Side chains at the interface of a minibinder and a SpoOB domain protein

The starting design is a 65-residue minibinder with no reliably predicted position on its target, a SpoOB alpha-helical domain-containing protein from Oceanobacillus.

The target sequence, possibly a single domain of the protein: MEESEVVRLLQHYRHDLMNRLQLVHGYLSMGKIDKVEEKMDELFSHFNEERKLIGLEAPKFILWLIQFNNNHKNLQISYTIHIENQSLSDIDELLLSKCQKVIDYCEKIIDPLEIYNGNLILNEKESGKQIEVIFNIKGHFNEVHTFTINEENSKSNIKVLSDTKGIECRFQVPRN

The starting design: VVRVRPRASRAARERPRRPARLFVLDDDGELRHVVEIELPDGEGRFEVELDGESYSQDYPLDYLD

Here is the predicted structure of the unmutated complex.
């Protein structure tokens, strides 16, 4: 990553952080204590998940995910990390590639005039032998169906379930 | 000069609109404008143009009803 790209990443990161703090401070100044508690909880939760994400030692995947919201106008993603004390460096590129396929699919079926909110969940399965990735994206989709995105030369295919309220995409990546 | 455009999901746009005050803060967190606008229930992201610069972010809201 070039230095100018790092500086731009830091500028966006600081801007998002300052906006979260200003929102808390603004509600406090208005005396809206319930909103203050809500926004503080969201703030702490977000950064606790980000700490776990950064600790996975999967830099290509981590940098892609941290920059996701800046790179997508109509799709915003938070993350929930249920993996601790484990390096994912051996599956970094594979993990990124599969996540990009999920997003490519989602971008084909979203309405460019609508805002979608999603969550990426990382789970450990089979005592660490599998890493499960789940995308849940809330928003209006016109069709309800279940199907599989088949990938040649892959043991793990992407399963898609959608309804009128959202879409779930999930896959597993083997570890050794 | 301030311009404000709410960004909302389709489901949110279909809910009844309520009068609200939007509190537009500058980069230092100081109040620059109070914009009266009608919004559906719930928080929303806004596209705000302030002094020639554009922002996509959340701002504090106070519903008036």
């Amino acid at each position: 990553m070039e230095e100018s790209e790092v500086v731009r990443l830091l500028q966006h990161y600081r801007h998002d952080l300052m906006n979260r703090l200003q929102l808390v401070h603004g509600y406090l100044s208005m005396g809206k204590i319930d909103k203050v508690e809500e926004k503080m909880d969201e703030l702490f939760s977000h950064f606790n998940e980000e700490r776990k994400l950064i600790g996975l030692e999967a830099p290509k995947f981590i940098l892609w995910l941290i920059q996701f919201n800046n790179n997508h106008k109509n799709l915003q993603i938070s993350y929930t990390i249920h993996i601790e004390n484990q390096s994912l460096s051996d599956i970094d590129e594979l993990l990124l590639s599969k996540c990009q396929k999920v997003i490519d699919y989602c971008e084909k079926i979203i309405d460019p005039l609508e805002i979608y909110n999603g969550n990426l969940i990382l789970n450990e399965k089979e005592s660490g032998k599998q890493i499960e990735v789940i995308f849940n994206i809330k928003g209006h989709f016109n069709e309800v169906h279940t199907f599989t995105i088949n990938e040649e030369n892959s043991k793990s295919n992407i399963k898609v379930l959608s309804d009128t309220k959202g879409i779930e995409c999930r896959f597993q990546v083997p570890r050794n | 000069v301030v311009r404000v455009r709410p960004r909302a999901s389709r489901a949110a746009r279909e809910r009844p609109r309520r009068p609200a005050r939007l509190f537009v803060l500058d980069d230092d967190g100081e109040l620059r404008h109070v914009v009266e606008i009608e919004l559906p229930d719930g928080e929303g992201r806004f596209e705000v143009e302030l002094d020639g610069e554009s922002y996509s972010q959340d701002y504090p809201l106070d519903y008036l009803d």

Nothing here is measured in a laboratory: the structures are predictions, and a computed interface score decides each outcome. Every design is made from, and compared with, the best one so far, called the parent sequence. Substitutions are always in the binder.

1. What happens if Gln57 to Phe and Tyr63 to Phe put nonpolar rings at two strand positions with no established target partners? The design scores below the parent sequence, and neither substitution is kept. It too lacks a dependable placement, so contacts cannot explain the difference.

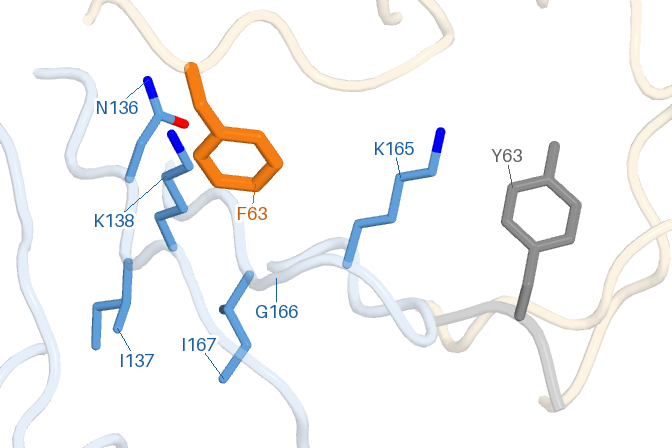
Tyr63 to Phe, with the old binder laid onto the new pose, shows the old side chain in gray, the new in orange and target residues, including Asn136, Ile137 and Lys138, in blue. Each close-up shows one of several predicted models, with close polar atoms joined by dashes; only those that persist from model to model count as bonds in the text.

2. What about Arg10 to Asn in the first helix and Glu43 to His in a loop, where the old residues again have no assignable contacts? Predicted affinity is lower, and the start remains the parent sequence. Both substitutions remove a charge, but the binder's position is still too uncertain to suggest a cause.

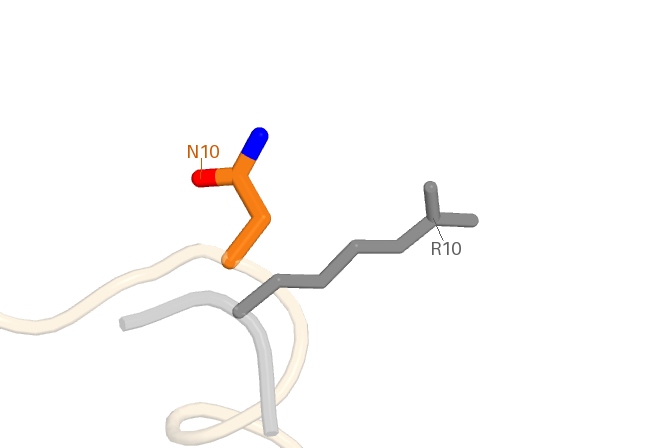
Arg10 to Asn is shown with the old binder laid onto the new pose and no target residue near enough to draw.

3. How does the still unplaced binder respond to four strand substitutions, Leu25 to Tyr, Tyr55 to Ala, Leu61 to Tyr and Asp62 to Glu? This design outperforms the start by a wide margin in silico and becomes the parent sequence. It now has a defined position: Tyr25 lies against the target's Gln22 and Gly26, Tyr61 makes a backbone hydrogen bond to target Tyr27, and Glu62 rests on target Met30 and Lys32. Ala55 has no consistent partner. Glycine leaves room on a helix surface that may suit a flat ring, and glutamate reaches farther than aspartate, but no single substitution can be credited.

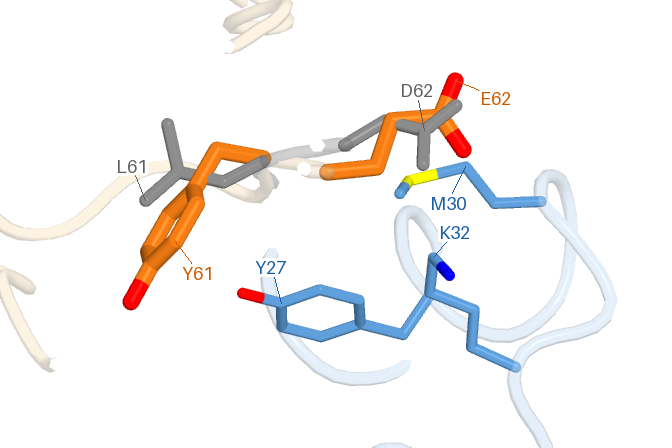
Asp62 to Glu and Leu61 to Tyr appear beside target Tyr27, Met30 and Lys32.

4. Binder Arg7, in a loop, hydrogen bonds to target Asn74 and leans on target Ile115. What follows from Arg7 to Met, together with Tyr25 to His, Tyr61 to Leu and Glu62 to Trp at the contacts just described? The design is predicted to bind far worse and is set aside. It loses its defined position, perhaps because several points of attachment change at once.

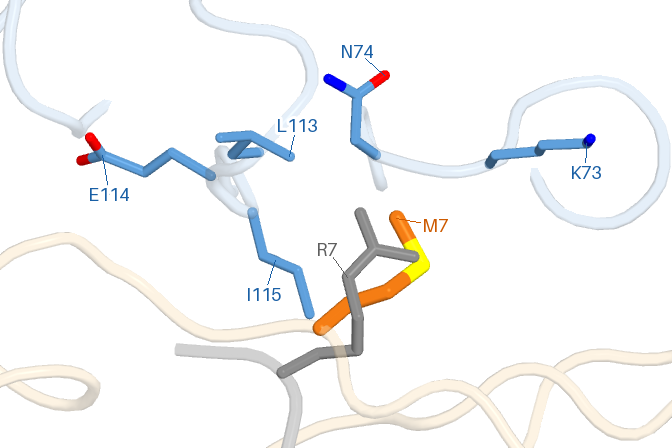
Arg7 to Met is drawn with target residues including Asn74 and Ile115.

5. Binder Ala8, in a loop, has no steady partner, while Tyr61 holds target Tyr27 through the backbone. What do Ala8 to Phe and Tyr61 to Val do? Predicted affinity is higher, and both are carried forward. Phe8 only grazes target Glu114 and Ile115, and Val61 keeps the backbone bond, which evidently needs no ring. Valine's branched side chain favors strands and may steady this one, although Phe8 could also contribute.

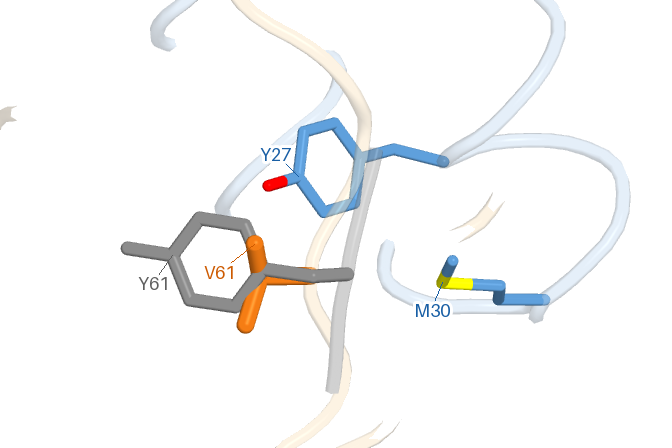
Tyr61 to Val is shown near target Tyr27 and Met30.

6. In the new parent sequence, Arg7 contacts the target's Pro112 backbone and Ile115, Asp27 and Gln57 hydrogen bond to target His15, and Gln57 also lies against target Asn19. Binder Asp58 meets target Asn19, Leu23 and, through a salt bridge, Lys39. How do Arg7 to Val, Asp27 to Gln, Gln57 to Gly and Asp58 to Phe fare? They score far below the parent sequence and are dropped. The bonds to target Pro112 and His15 disappear, as does the salt bridge from position 58. Binder Glu43 picks up target Lys39, and binder Arg45 moves its hydrogen bond from target Gln76 to the Lys73 backbone, but these apparently cannot replace the lost polar pairings.

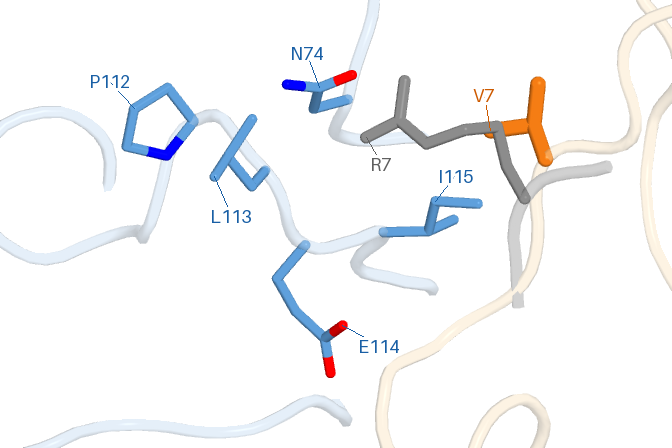
Arg7 to Val appears with target residues including Asn74, Pro112 and Ile115.

7. Neither Glu43, in a binder loop, nor Ala55, on a strand, touches the target consistently. What is the effect of Glu43 to Leu with Ala55 to Tyr? The design is superior by the score and becomes the parent sequence. Leu43 still has no steady contact, whereas Tyr55, the starting residue restored, packs against target His15. Contact between these rings is a plausible reason, though the two substitutions are not tested separately.

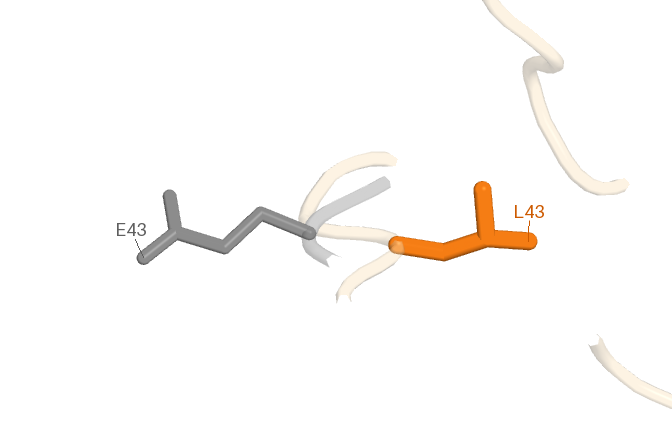
Glu43 to Leu is shown with the old binder laid onto the new pose and no target residue within drawing range.

8. Binder Ser9 brushes target Glu114 and Ile115, and Gln57 still engages target His15 and Asn19. What comes of Ser9 to Pro and Gln57 to Arg? Predicted affinity is much lower, so the parent sequence stands. Pro9 makes the same light contact, and Arg57 stays against target Asn19 but loses the bond to His15. Binder Asp27 also loses its bond to that histidine, Tyr55 its packing there, and Asp28 its salt bridge with target Arg14. The long, charged arginine may disturb this whole cluster, though proline could also constrain its own loop.

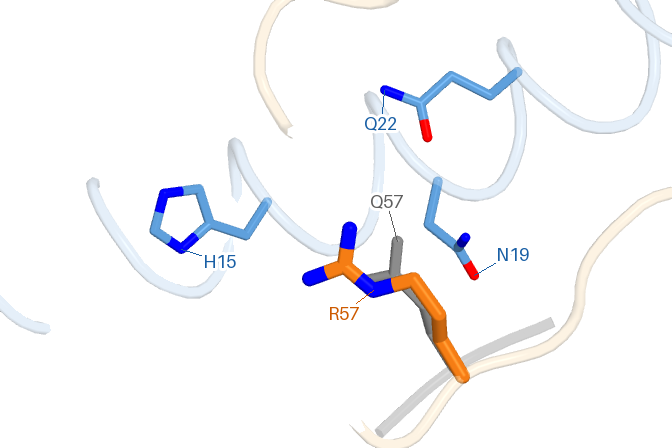
Gln57 to Arg is drawn beside target His15, Asn19 and Gln22.

9. What if Gln57 to Ala shortens the side chain at target His15 and Asn19, while Asp58 to Asn neutralizes the partner of target Lys39? The design underperforms heavily in silico and is not kept. Ala57 hardly reaches target Asn19 and has no bond to His15. Asn58 retains the backbone bond to target Asn19 and the packing against Leu23, but not the salt bridge. The missing side-chain interactions probably outweigh a new contact between binder Pro60 and target Met30.

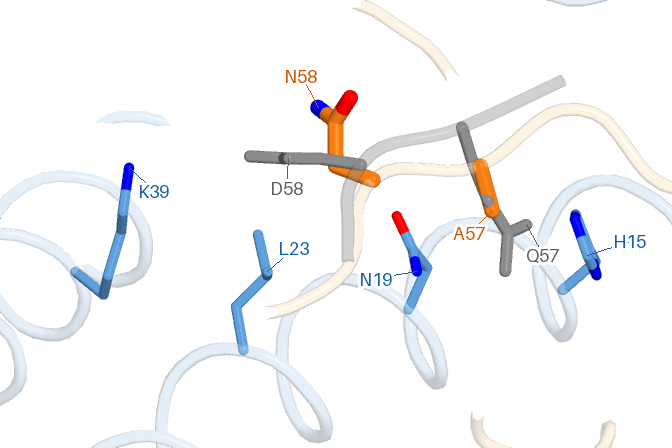
Asp58 to Asn and Gln57 to Ala appear with target His15, Asn19, Leu23 and Lys39.

10. The binder loop carrying Asp27 and Asp28 holds target Arg14 and His15, Arg45 bonds to target Gln76, and Gln57 bonds to target His15. Where do Asp27 to Ala, Asp28 to Arg, Arg45 to Leu and Gln57 to Arg lead? The result is far inferior by the score, leaving the parent sequence unchanged. Ala27 and Arg28 now meet target Gln22, and Leu45 skims target Ile115. Arg57 hydrogen bonds to target Asn19 and Gln22, while binder Asp58 loses its backbone bond to that asparagine. The new bonds seem a poor exchange for the hold on target Arg14 and His15.

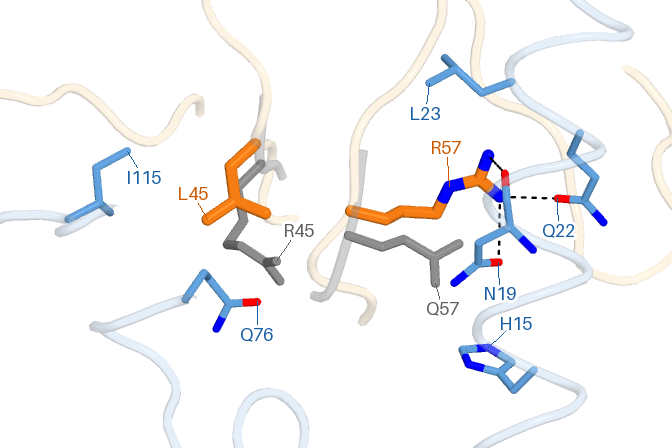
Gln57 to Arg and Arg45 to Leu are shown with target residues including Asn19, Gln22, Gln76 and Ile115.

11. Binder Pro60 nestles against target Leu23, Gly26 and Tyr27, along the helix that binder Tyr25, Gln57 and Asp58 also contact. How does a design with Tyr25 to His, Gln57 to Ser, Asp58 to Met and Pro60 to Val compare? It is predicted to bind much worse and is discarded. No reliable placement remains to inspect. The loss of a negative charge, of glutamine's reach or of the fit of either ring could each play a part.

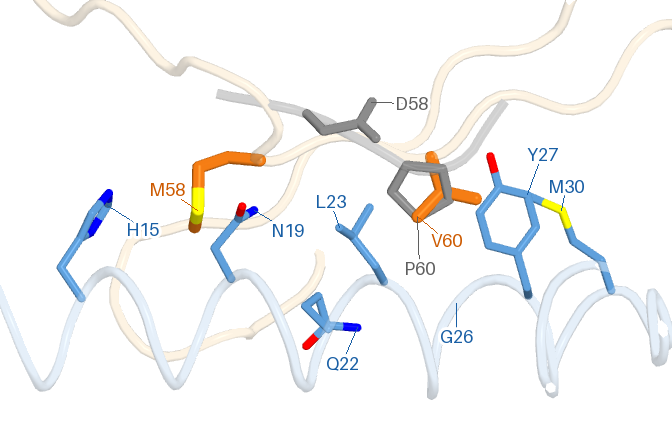
Pro60 to Val and Asp58 to Met are laid onto the parent's pose, near target residues including Asn19, Leu23 and Tyr27.

12. Binder Arg45 bonds to and lies against target Gln76, while Tyr59, also in a loop, lightly touches target Leu23 and Tyr27. What do Arg45 to Tyr and Tyr59 to Leu bring? The design scores about level with the parent sequence, which is retained. Leu59 keeps the light contacts, Tyr45 settles on target Lys73 and Ile115, and binder Leu43 gains target Ile115 and Asn117. Meanwhile binder Arg7 lets go of target Asn74 and Ile115, and binder Asp28 loses its salt bridge. New packing may be offsetting those losses.

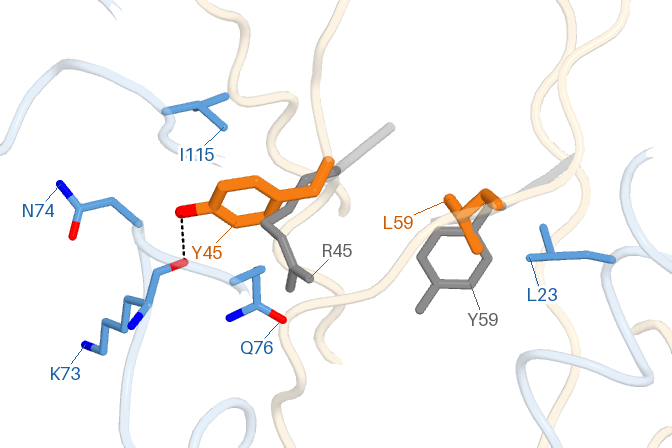
Arg45 to Tyr and Tyr59 to Leu appear with target Leu23, Lys73, Asn74, Gln76 and Ile115.

13. With binder Arg7 at target Asn74 and Ile115, and Glu62 resting on target Met30, what is the effect of Arg7 to His and Glu62 to Leu? Predicted affinity is far lower, and neither is adopted. The binder's position becomes uncertain, so contacts offer no explanation. Leucine might seem a natural partner for methionine, but its effect cannot be separated from the loss of arginine.

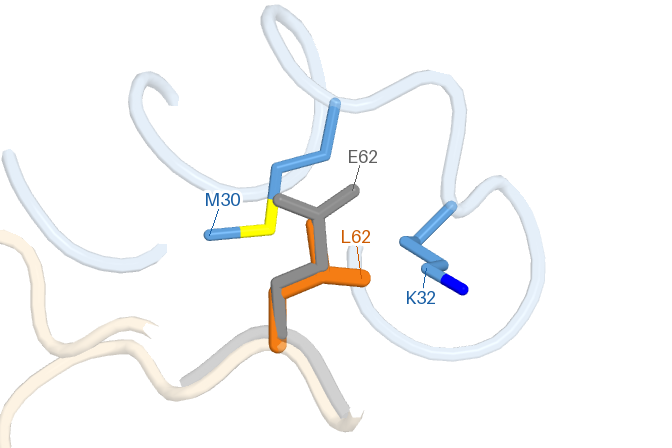
Glu62 to Leu is laid onto the parent's pose beside target Met30 and Lys32.

14. Binder Tyr25 covers target Gln22 and Gly26, and Val61 makes the backbone bond to target Tyr27. How do Tyr25 to Phe and Val61 to Ala turn out? The design scores far below the parent sequence and goes no further. Both positions keep their contacts, so the local picture does not explain the drop. Elsewhere, binder Arg45 loses its bond to target Gln76, and binder Asp58 its salt bridge with target Lys39. Removing the hydroxyl or the valine branch may subtly shift how the binder sits.

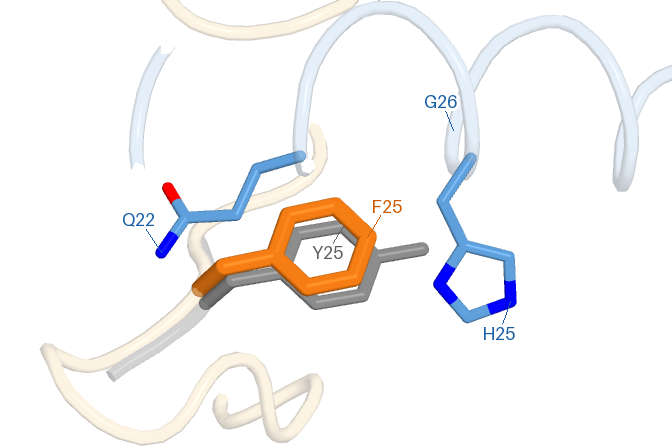
Tyr25 to Phe in the binder is drawn with the target's Gln22, His25 and Gly26.

15. What about Ser9 to Lys, where serine just reaches target Glu114 and Ile115, combined with Glu62 to Ile at the contact with target Met30? This design greatly underperforms in silico, and the parent sequence stays. Lysine could in principle pair with the target glutamate, but there is no trustworthy arrangement in which to check. Every replacement of Glu62 so far accompanies a lost placement, which suggests, without isolating it, a role for that residue.

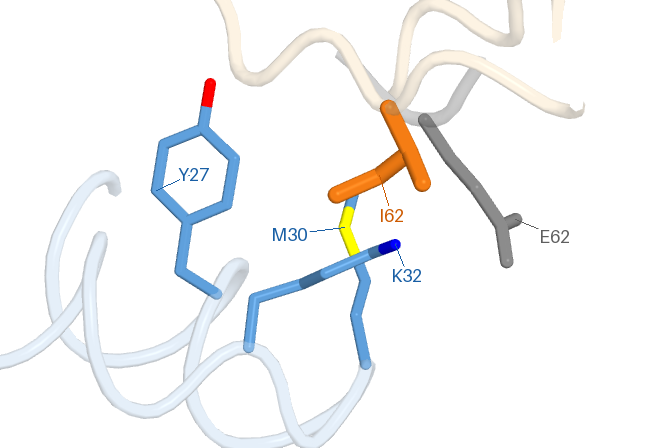
Glu62 to Ile is laid onto the parent's pose near target Tyr27, Met30 and Lys32.

16. Binder Arg7 and Gln57 hydrogen bond to target Asn74 and His15, respectively. What happens with Arg7 to Tyr and Gln57 to Thr? The design is predicted to bind far worse and is passed over. It cannot be placed with confidence. Both new residues can form hydrogen bonds, but threonine may be too short to stand in for glutamine, and tyrosine lacks arginine's charge and flexibility.

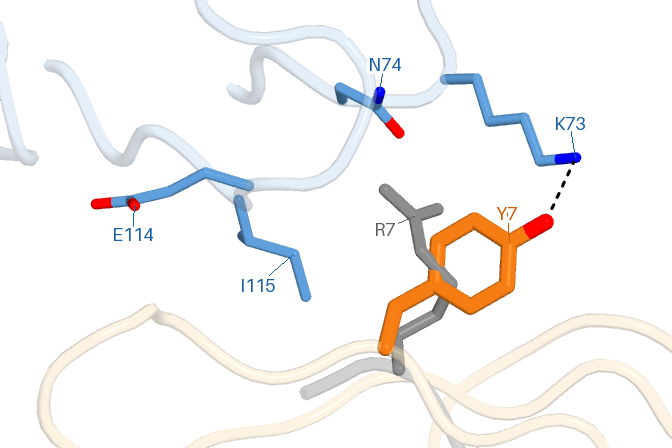
Arg7 to Tyr is shown with target Lys73, Asn74, Glu114 and Ile115.

17. Binder Asp27 makes a backbone hydrogen bond to target Arg14 and also bonds to target His15, while Asp28 forms a salt bridge with that arginine. What do Asp27 to Leu and Asp28 to Val do? The design is inferior by the score and is not taken up. Leu27 lies against target His15, Val28 grazes target Met18, and binder Tyr55 loses its packing on the histidine. Nonpolar contact appears not to make up for this loop's polar interactions.

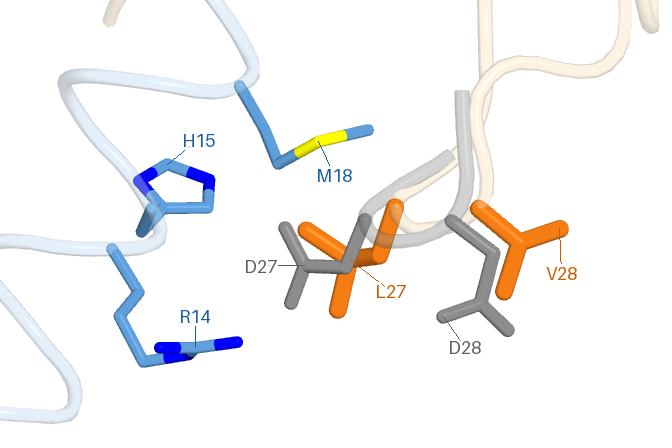
Asp27 to Leu and Asp28 to Val appear beside target Arg14, His15 and Met18.

The best of the series is design 7, which scores far above the start and has a confidently predicted interface. It differs from the start by Ala8 to Phe, Leu25 to Tyr, Glu43 to Leu, Leu61 to Val and Asp62 to Glu.

Its sequence: VVRVRPRFSRAARERPRRPARLFVYDDDGELRHVVEIELPDGLGRFEVELDGESYSQDYPVEYLD

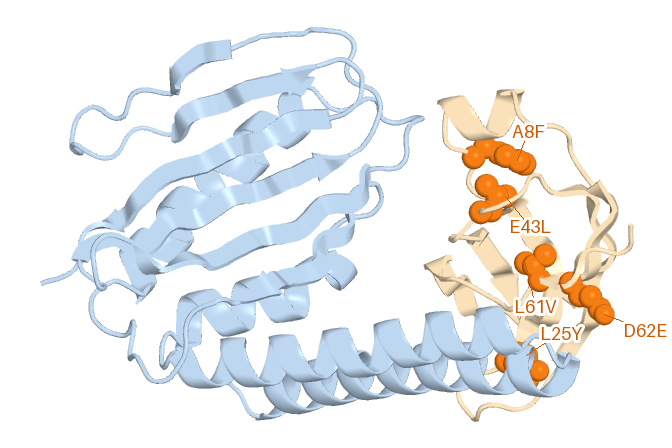
The whole final complex shows the target in pale blue and the binder in pale orange, with side chains that differ from the start as orange spheres.

What, then, does this target want from a binder? The predictions favor polar partners around its Arg14, His15, Asn19 and Lys39: aspartates at binder positions 27, 28 and 58, and glutamine at 57, with the ring of Tyr55 against the histidine. Along the helical surface from target Gln22 to Met30, they favor close packing by binder Tyr25, Pro60 and Glu62, and a strand-forming valine at 61. Binder Phe23 also covers target Met30, but is never varied.

Binder Arg7, Arg10 and Arg13 reach the target's loops, with Arg10 pairing with target Asp111, and binder Arg45 meets target Gln76. Their separate contributions are less certain, since one design trades the contacts of Arg7 and Arg45, and the Asp28 salt bridge, for new packing at little computed cost.

The predictions disfavor making the acidic loop at 27 and 28 nonpolar, replacing Gln57, removing the charge at 58, putting a hydrophobic residue at 62, and trimming Tyr25 and Val61 together. Because every design changes several residues, these preferences are firmer for groups of positions than for any one alone.